Side-chain substitutions in a minibinder against adenylate kinase

The surface in question, on adenylate kinase from Mycobacterium tuberculosis, ran from a glycine-rich phosphate-binding loop flanked by arginines, across a partly hydrophobic helical face, to a turn with exposed backbone. Over it lay a three-helix minibinder of 74 residues.

The target sequence: MRVLLLGPPGAGKGTQAVKLAEKLGIPQISTGELFRRNIEEGTKLGVEAKRYLDAGDLVPSDLTNELVDDRLNNPDAANGFILDGYPRSVEQAKALHEMLERRGTDIDAVLEFRVSEEVLLERLKGRGRADDTDDVILNRMKVYRDETAPLLEYYRDQLKTVDAVGTMDEVFARALRALGK

The starting binder: SLKEIAEPLIYFILNMPNMSLEEAREVIEDFYRLAREVLEDEEATEEERRKARNHINYMRMFQESYENDQLAKQ

Backbone model:
């Protein structure tokens, strides 16, 4: 089973990714881990990515696409995966489709973890960090929505919405049900 | 400075698998202090502010990755 996760910051998407990967016996693939691993190992892609990170420049989509493509060659991903943090644009979504088409497969489901802005504000403000003002939180939500809206349309036929309000176990049960598990 | 911001970010990326919660907190706090200094500097150019914001966005991504990794070890 090949699954993409979408969800705003604070929705618990990352926690659900870990639980789903364990339950389904498939790897969680996150963009953070892709960058870390390649930088640590000094791969050609890692050296290039580090240059952008050092400079405070955005890593180009072509480079991120190559990192994902390379990761999908690992035998542990041959029978499925949970992708978290990628794709983040329709351009990347099309690149992912091409990668999977070459491998004779496709995405089975896109889980969108939904939670209202009001609930997200309450969750994020409850952490008590001075750096998480209302304006900062609202801007992060706006950035998420602007990036995600085209992706929701692109993945419309595979989309499964999951109510992210509730306990971790309640949300996990909903996510499994959405996947037919 | 931008160079000063990048150092704790790269350090965190490379060492996060083996960092204790206390070490991670200290590196992250140092990073945000340095990033805020750039954003609050009246003499910083808009380009410098933009790059500092990009560094912050990257740090948040790796913080999330660190937190998920800690959950997986429980």
């Amino acid at each position: 089973m090949r699954v993409l996760l979408l969800g705003p910051p604070g929705a618990g998407k990352g926690t659900q990714a870990v639980k789903l990967a364990e339950k389904l016996g498939i790897p969680q693939i996150s963009t953070g881990e892709l960058f870390r691993r390649n930088i640590e190992e000094g791969t050609k892609l890692g050296v290039e990515a580090k240059r952008y990170l050092d400079a405070g420049d955005l890593v180009p989509s072509d480079l991120t696409n190559e990192l994902v493509d390379d990761r999908l060659n690992n035998p542990d991903a041959a029978n499925g995966f949970i992708l978290d943090g990628y794709p983040r644009s329709v351009e990347q979504a099309k690149a992912l489709h091409e990668m999977l088409e070459r491998r004779g497969t496709d995405i089975d489901a896109v889980l969108e973890f939904r939670v209202s802005e009001e609930v997200l504000l309450e969750r994020l403000k409850g952490r008590g960090r001075a750096d998480d003002t209302d304006d900062v939180i609202l801007n992060r939500m706006k950035v998420y929505r602007d990036e995600t809206a085209p992706l929701l349309e692109y993945y419309r036929d595979q989309l499964k919405t999951v109510d992210a309000v509730g306990t971790m176990d309640e949300v996990f049960a909903r996510a499994l049900r959405a996947l037919g598990k | 400075s931008l160079k000063e911001i990048a150092e704790p970010l790269i350090y965190f990326i490379l060492n996060m698998p083996n960092m204790s919660l206390e070490e991670a907190r200290e590196v992250i706090e140092d990073f945000y202090r340095l990033a805020r200094e750039v954003l609050e500097d009246e003499e910083a150019t808009e380009e410098e502010r933009r790059k500092a914001r990009n560094h912050i966005n990257y740090m948040r991504m790796f913080q999330e990755s660190y937190e998920n990794d800690q959950l997986a070890k429980q």

All structures and outcomes here were computed rather than measured, and real binding may differ. Each candidate was built on the best design so far, called the template, and substitutions were always in the binder.

We began with Leu21Pro, Leu34Asp and Lys51Arg, and the call was that predicted binding stayed flat. The first two sat in helix 2, with no stable target contact. In helix 3, Arg51 kept lysine's salt bridge to target Asp57 and added a hydrogen bond to the backbone of target Ala55. The template stayed.

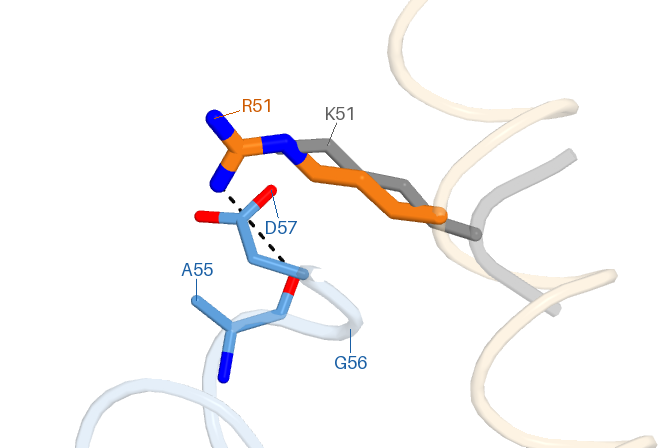
Lys51Arg beside target Ala55, Gly56 and Asp57, with the old side chain gray, the new one orange and target residues blue. These views use one predicted model apiece and draw its polar contacts as dashes; the text goes by what most predictions agree on, which may be fewer bonds.

With Pro8Val, Lys51Arg and Asn68Lys, the modelled interaction was undisturbed. Position 8 lay off the interface. In helix 3, Asn68 had rested on target Gly14; the longer lysine also reached target Val18 and Gln28 and paired with Asp84. These extra contacts did not displace the template.

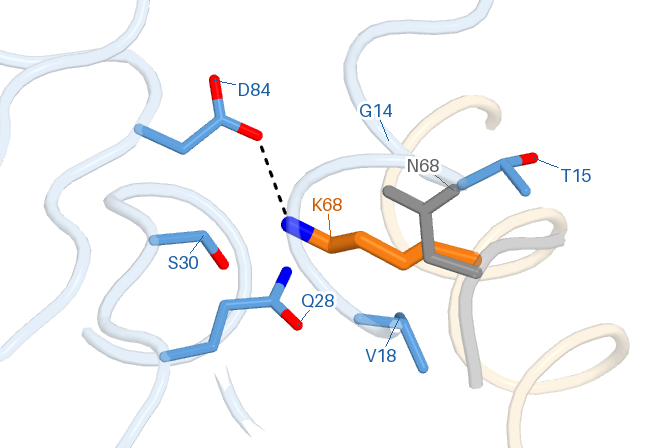
Asn68Lys with target Gly14, Val18, Gln28 and Asp84.

Against the template, the Arg36Tyr and His55Val candidate lost heavily on predicted affinity, and no reliable pose emerged. Binder Arg36 had made no lasting contact, whereas His55 had hydrogen-bonded to the target backbone at Leu53, Asp54 and Gly56. Valine's side chain cannot do that, though either substitution could have been responsible.

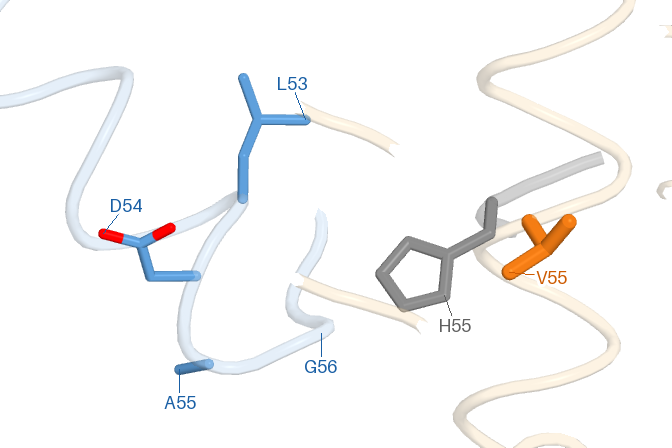
His55Val with target Leu53, Asp54, Ala55 and Gly56.

Asn54Arg, His55Phe and Asn68Tyr, all in helix 3, were expected to lower affinity. Arg54 kept the hydrogen bond to target Gly56, and Tyr68 made one to target Asp84. Phe55, however, offered only packing where histidine had bonded to backbone, and binder Leu14 left target Ile39 and Glu40. Those losses may have outweighed the gains.

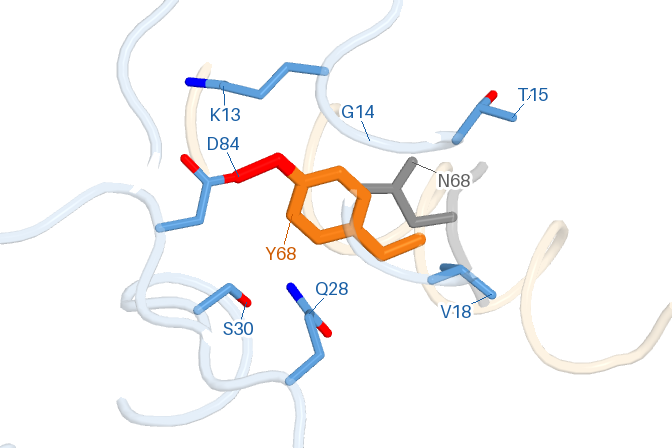
Asn68Tyr with target Gly14, Gln28, Ser30 and Asp84.

For His55Thr with Asn68His, the predicted outcome was no real change in affinity, and the template stood. Thr55 only grazed target Gly56, while His68 gained hydrogen bonds to target Thr15. Either the bonds from position 55 were dispensable, or gains elsewhere covered their loss.

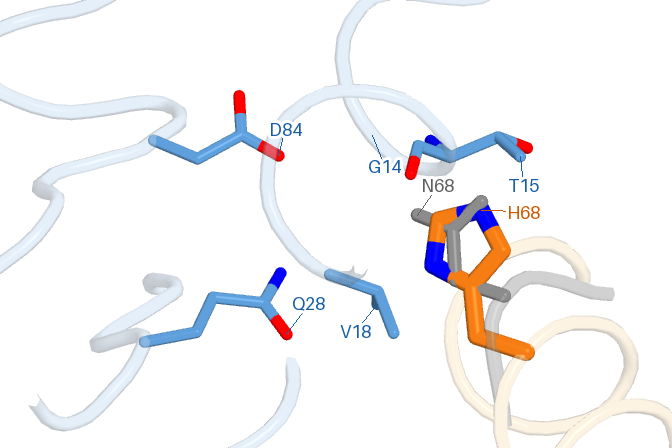
Asn68His with target Gly14, Thr15 and Val18.

Binding after Ile13Trp and Leu14Asp was predicted to be sharply reduced, with no dependable placement of the binder. In helix 1, Ile13 had leaned on target Arg36, and Leu14 on target Ile39 and Glu40. Tryptophan may have been too bulky, and aspartate would have brought negative charge to a hydrophobic and acidic patch.

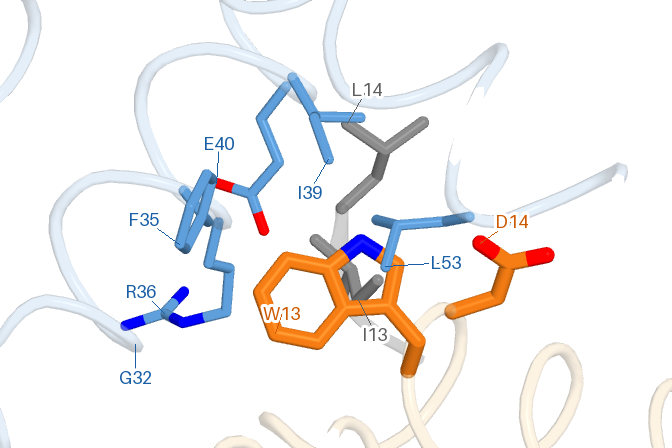
Ile13Trp and Leu14Asp with target Arg36, Ile39 and Glu40.

The call for Lys51Ser with Phe62Gln was that predicted binding went far down, again without a trustworthy pose. Serine could not replace the salt bridge to target Asp57, and glutamine removed the helix 3 ring that had covered target Gly32 and Phe35. Either loss might have mattered.

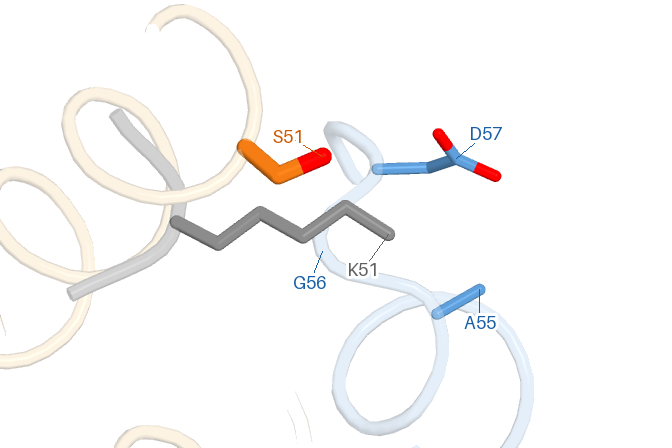
Lys51Ser with target Ala55, Gly56 and Asp57.

Glu42Pro, Lys51Arg and Asn68Glu left the computed interaction about as strong as before, and were not kept. Position 42 sat in a loop away from the target. Glu68 went beyond asparagine's simple packing, hydrogen-bonding to the target backbone at Gly10, Gly12, Lys13 and Gly14, much as a phosphate might. Meanwhile binder Met61 lost target Phe35, perhaps cancelling a benefit.

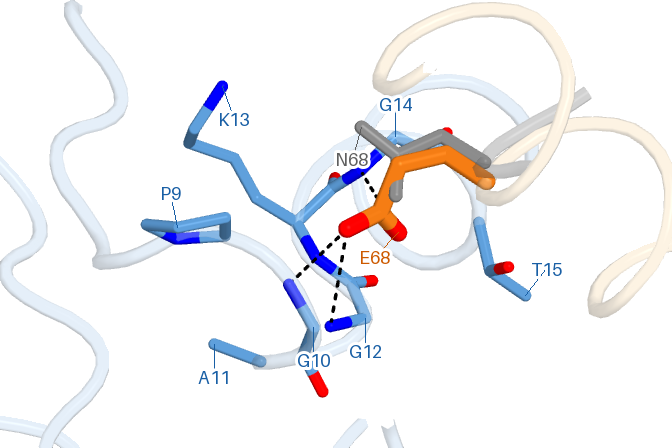
Asn68Glu with target Gly10 through Thr15, the old binder laid onto the new pose.

Compared with the template, Ile10Lys with Asn68Leu lost badly on predicted affinity. In helix 1, Ile10 had lain against target Lys50, so lysine there brought like charges together. The pose shifted, and position 68 moved from target Gly14 to Pro9 and Gly10. Repulsion was a plausible cause, though it was not tested alone.

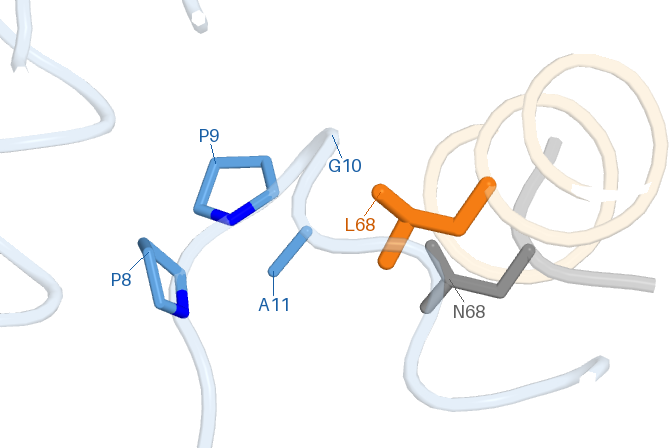
Asn68Leu with target Pro9 and Gly10, the old binder laid onto the new pose.

Tyr58Asn and Ser65Thr, both in helix 3, were expected to raise affinity. The smaller Asn58 gave up target Val59 but still touched Leu53 and bonded to the Asp57 backbone. Thr65 settled on target Gly32, which serine had only brushed. Binder Leu9 and Ile10 now reached target Leu53, suggesting a closer fit, although binder His55 lost some hydrogen bonding. This candidate became the template.

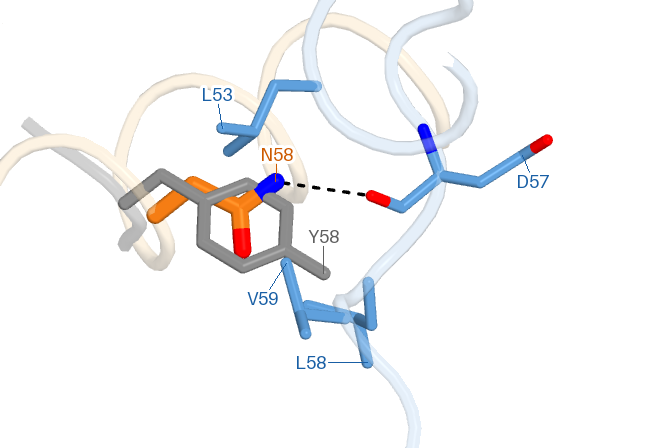
Tyr58Asn with target Leu53, Asp57 and Val59, the old binder laid onto the new pose.

For Arg25Glu with Leu71Glu, the predicted outcome was a gain of affinity. In helix 2, Arg25 had lain against target Arg129 and Ala130; glutamate hydrogen-bonded to their backbone. Late in helix 3, Glu71 traded leucine's packing against target Gly10 and Arg127 for hydrogen bonds to the Gly12 and Gly14 backbone. An arginine's surroundings and a phosphate-binding loop could both suit a carboxylate, and both substitutions entered the template.

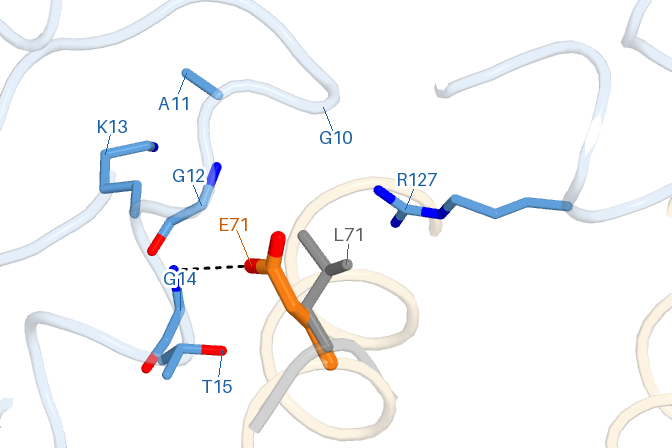
Leu71Glu with target Gly10, Gly12, Gly14, Thr15 and Arg127.

Binding after Ala6Ser and Glu71Leu was reduced in the prediction. In helix 1, serine touched target Asp54 just as alanine had. Restoring leucine at 71 removed the hydrogen bonds to the glycine-rich loop and left only a faint contact with target Thr15, making it the likelier cause.

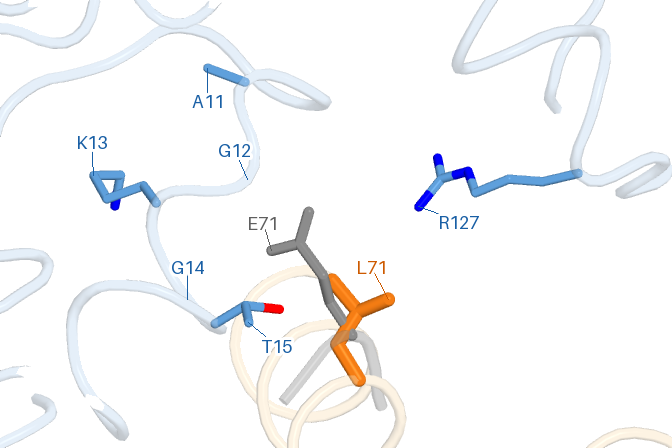
Glu71Leu with target Gly12, Gly14 and Thr15.

The call for Ile28Leu with Arg60Leu was flat predicted binding, so the template held. Leu28, in helix 2, came just within reach of target Arg127. Leu60, in helix 3, kept arginine's contact with target Val143 and added Arg140. Elsewhere, binder Glu25 gained a salt bridge to target Arg127, while Glu71 lost its bond to target Gly12.

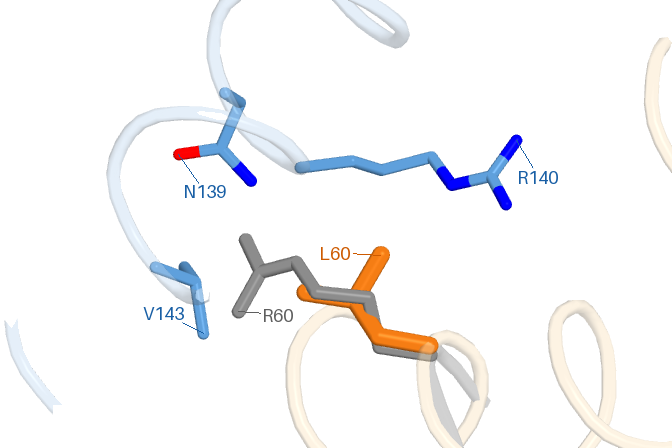
Arg60Leu with target Asn139, Arg140 and Val143.

With Tyr32Asn and Gln74Met, the modelled interaction was essentially undisturbed, and neither was retained. Neither original residue, in helix 2 or at the binder's tail, had engaged the target consistently, and methionine merely skimmed target Arg127. Both positions seemed peripheral.

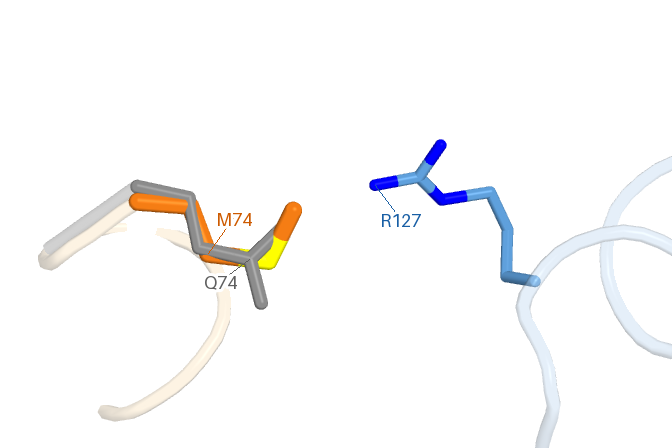
Gln74Met with target Arg127.

Against the template, the Ile13Arg and Glu64Asp candidate lost by a wide margin on predicted affinity, and its pose was uncertain. Arginine would have put positive charge where isoleucine had met target Arg36. In helix 3, Glu64 had formed salt bridges with target Lys13 and Arg88, which the shorter aspartate might not reach.

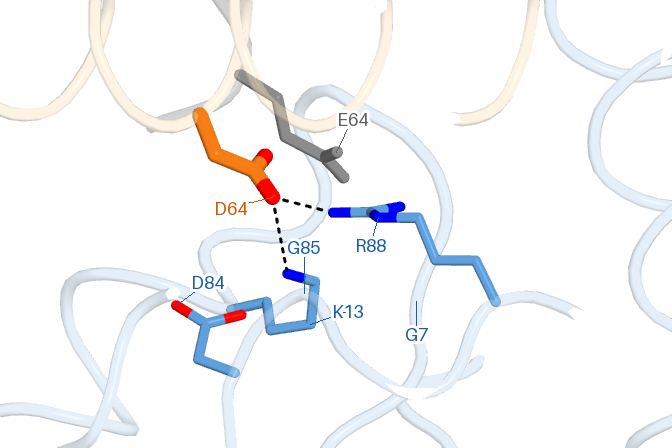
Glu64Asp with target Lys13, Asp84 and Arg88.

Gln63Arg and Glu71His were expected to leave affinity intact, and the template was unchanged. In helix 3, Arg63 paired with target Asp131 but sat near the like charge of Arg140, which glutamine had hardly touched. His71 lost the bonds to target Gly12 and Gly14, kept its backbone bond to Thr15, and gained one to Arg127. Other polar contacts could apparently stand in for glutamate's.

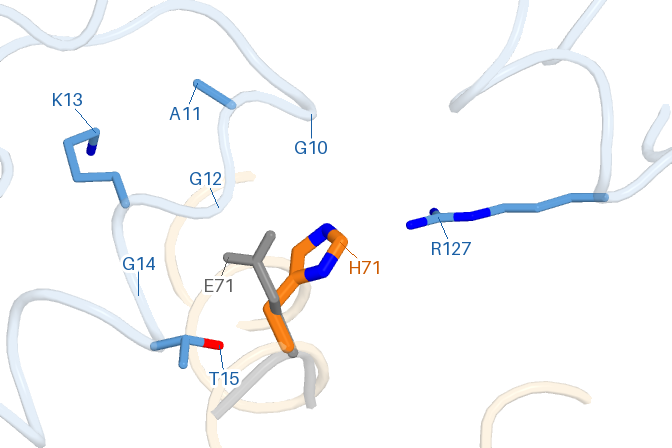
Glu71His with target Gly12, Gly14, Thr15 and Arg127.

For Leu14Glu with Glu29Tyr, the predicted outcome was a loss of affinity. Position 29, in helix 2, scarcely met target Ala130 either way. Glu14 abandoned leucine's packing against target Ile39 and Glu40 for a salt bridge to Lys50, probably a poor exchange, since exposed ion pairs compete with water.

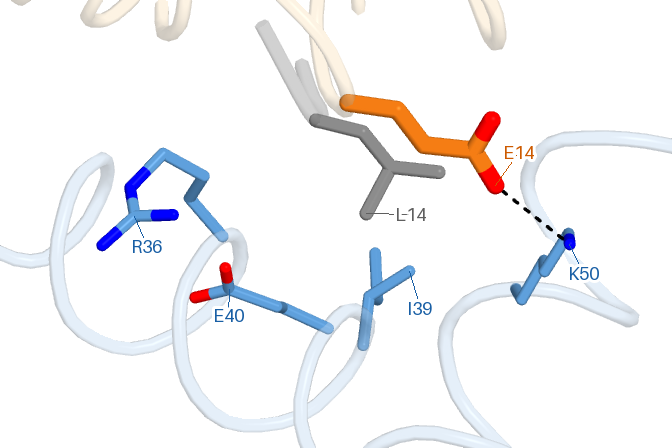
Leu14Glu with target Ile39, Glu40 and Lys50.

Binding after Lys51Trp and Asn57His was computed to be weaker. In helix 3, His57 touched target Leu58 as asparagine had. Trp51 still lay on target Gly56 but lost the salt bridge to Asp57 and the hydrogen bond to Ala55. That seemed the likelier cost, even though binder Arg50 took over the salt bridge.

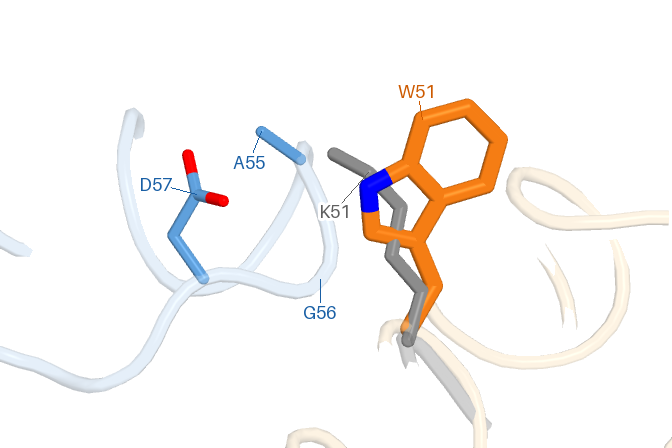
Lys51Trp with target Ala55, Gly56 and Asp57.

The call for Ile28Leu, Arg60Leu and Met61Phe was that predicted binding went slightly up. Leu28 stayed marginal, and Leu60 rested on target Arg140. In helix 3, Met61 had touched only target Phe35; phenylalanine also reached Thr31, Gly32, Gly85 and Arg88. Since the two leucines alone had tied with this same template, the small gain probably came from the ring's fuller packing. All three were kept.

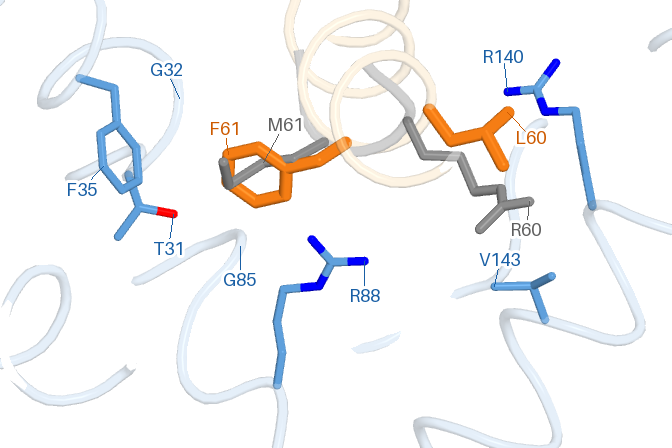
Met61Phe and Arg60Leu with target Thr31, Phe35, Arg88 and Arg140.

That candidate was the best overall, combining Arg25Glu, Ile28Leu, Tyr58Asn, Arg60Leu, Met61Phe, Ser65Thr and Leu71Glu. It ranked far above the start, with a confidently predicted interface.

The final binder: SLKEIAEPLIYFILNMPNMSLEEAEEVLEDFYRLAREVLEDEEATEEERRKARNHINNMLFFQETYENDQEAKQ

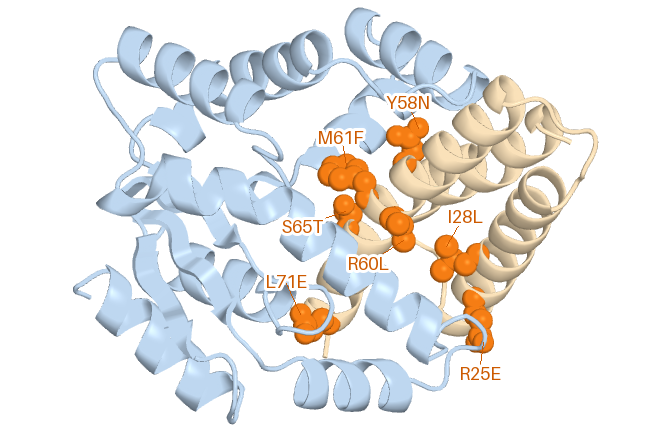
The whole final complex, with the target pale blue, the binder pale orange and side chains that differ from the start as orange spheres.

So what did this target want? On its helical face, the predictions favored aliphatic side chains at binder positions 10, 13 and 14, and phenylalanines at 61 and 62 against target Gly32 and Phe35. At the exposed turn, they favored lysine or arginine at binder position 51, opposite target Asp57, and a compact asparagine at 58, tested only together with threonine at 65. Toward the phosphate-binding loop and its basic neighbors, they favored glutamates at binder positions 25 and 71, with Glu64 retained, although His71 alongside Arg63 did about as well.

The predictions argued against charge on the hydrophobic face of helix 1, hydrophobic replacements for binder His55, leucine at 71, and losing the positive charge at 51, the ring at 62 or the reach of Glu64. Each of those warnings was an inference from substitutions made in combination.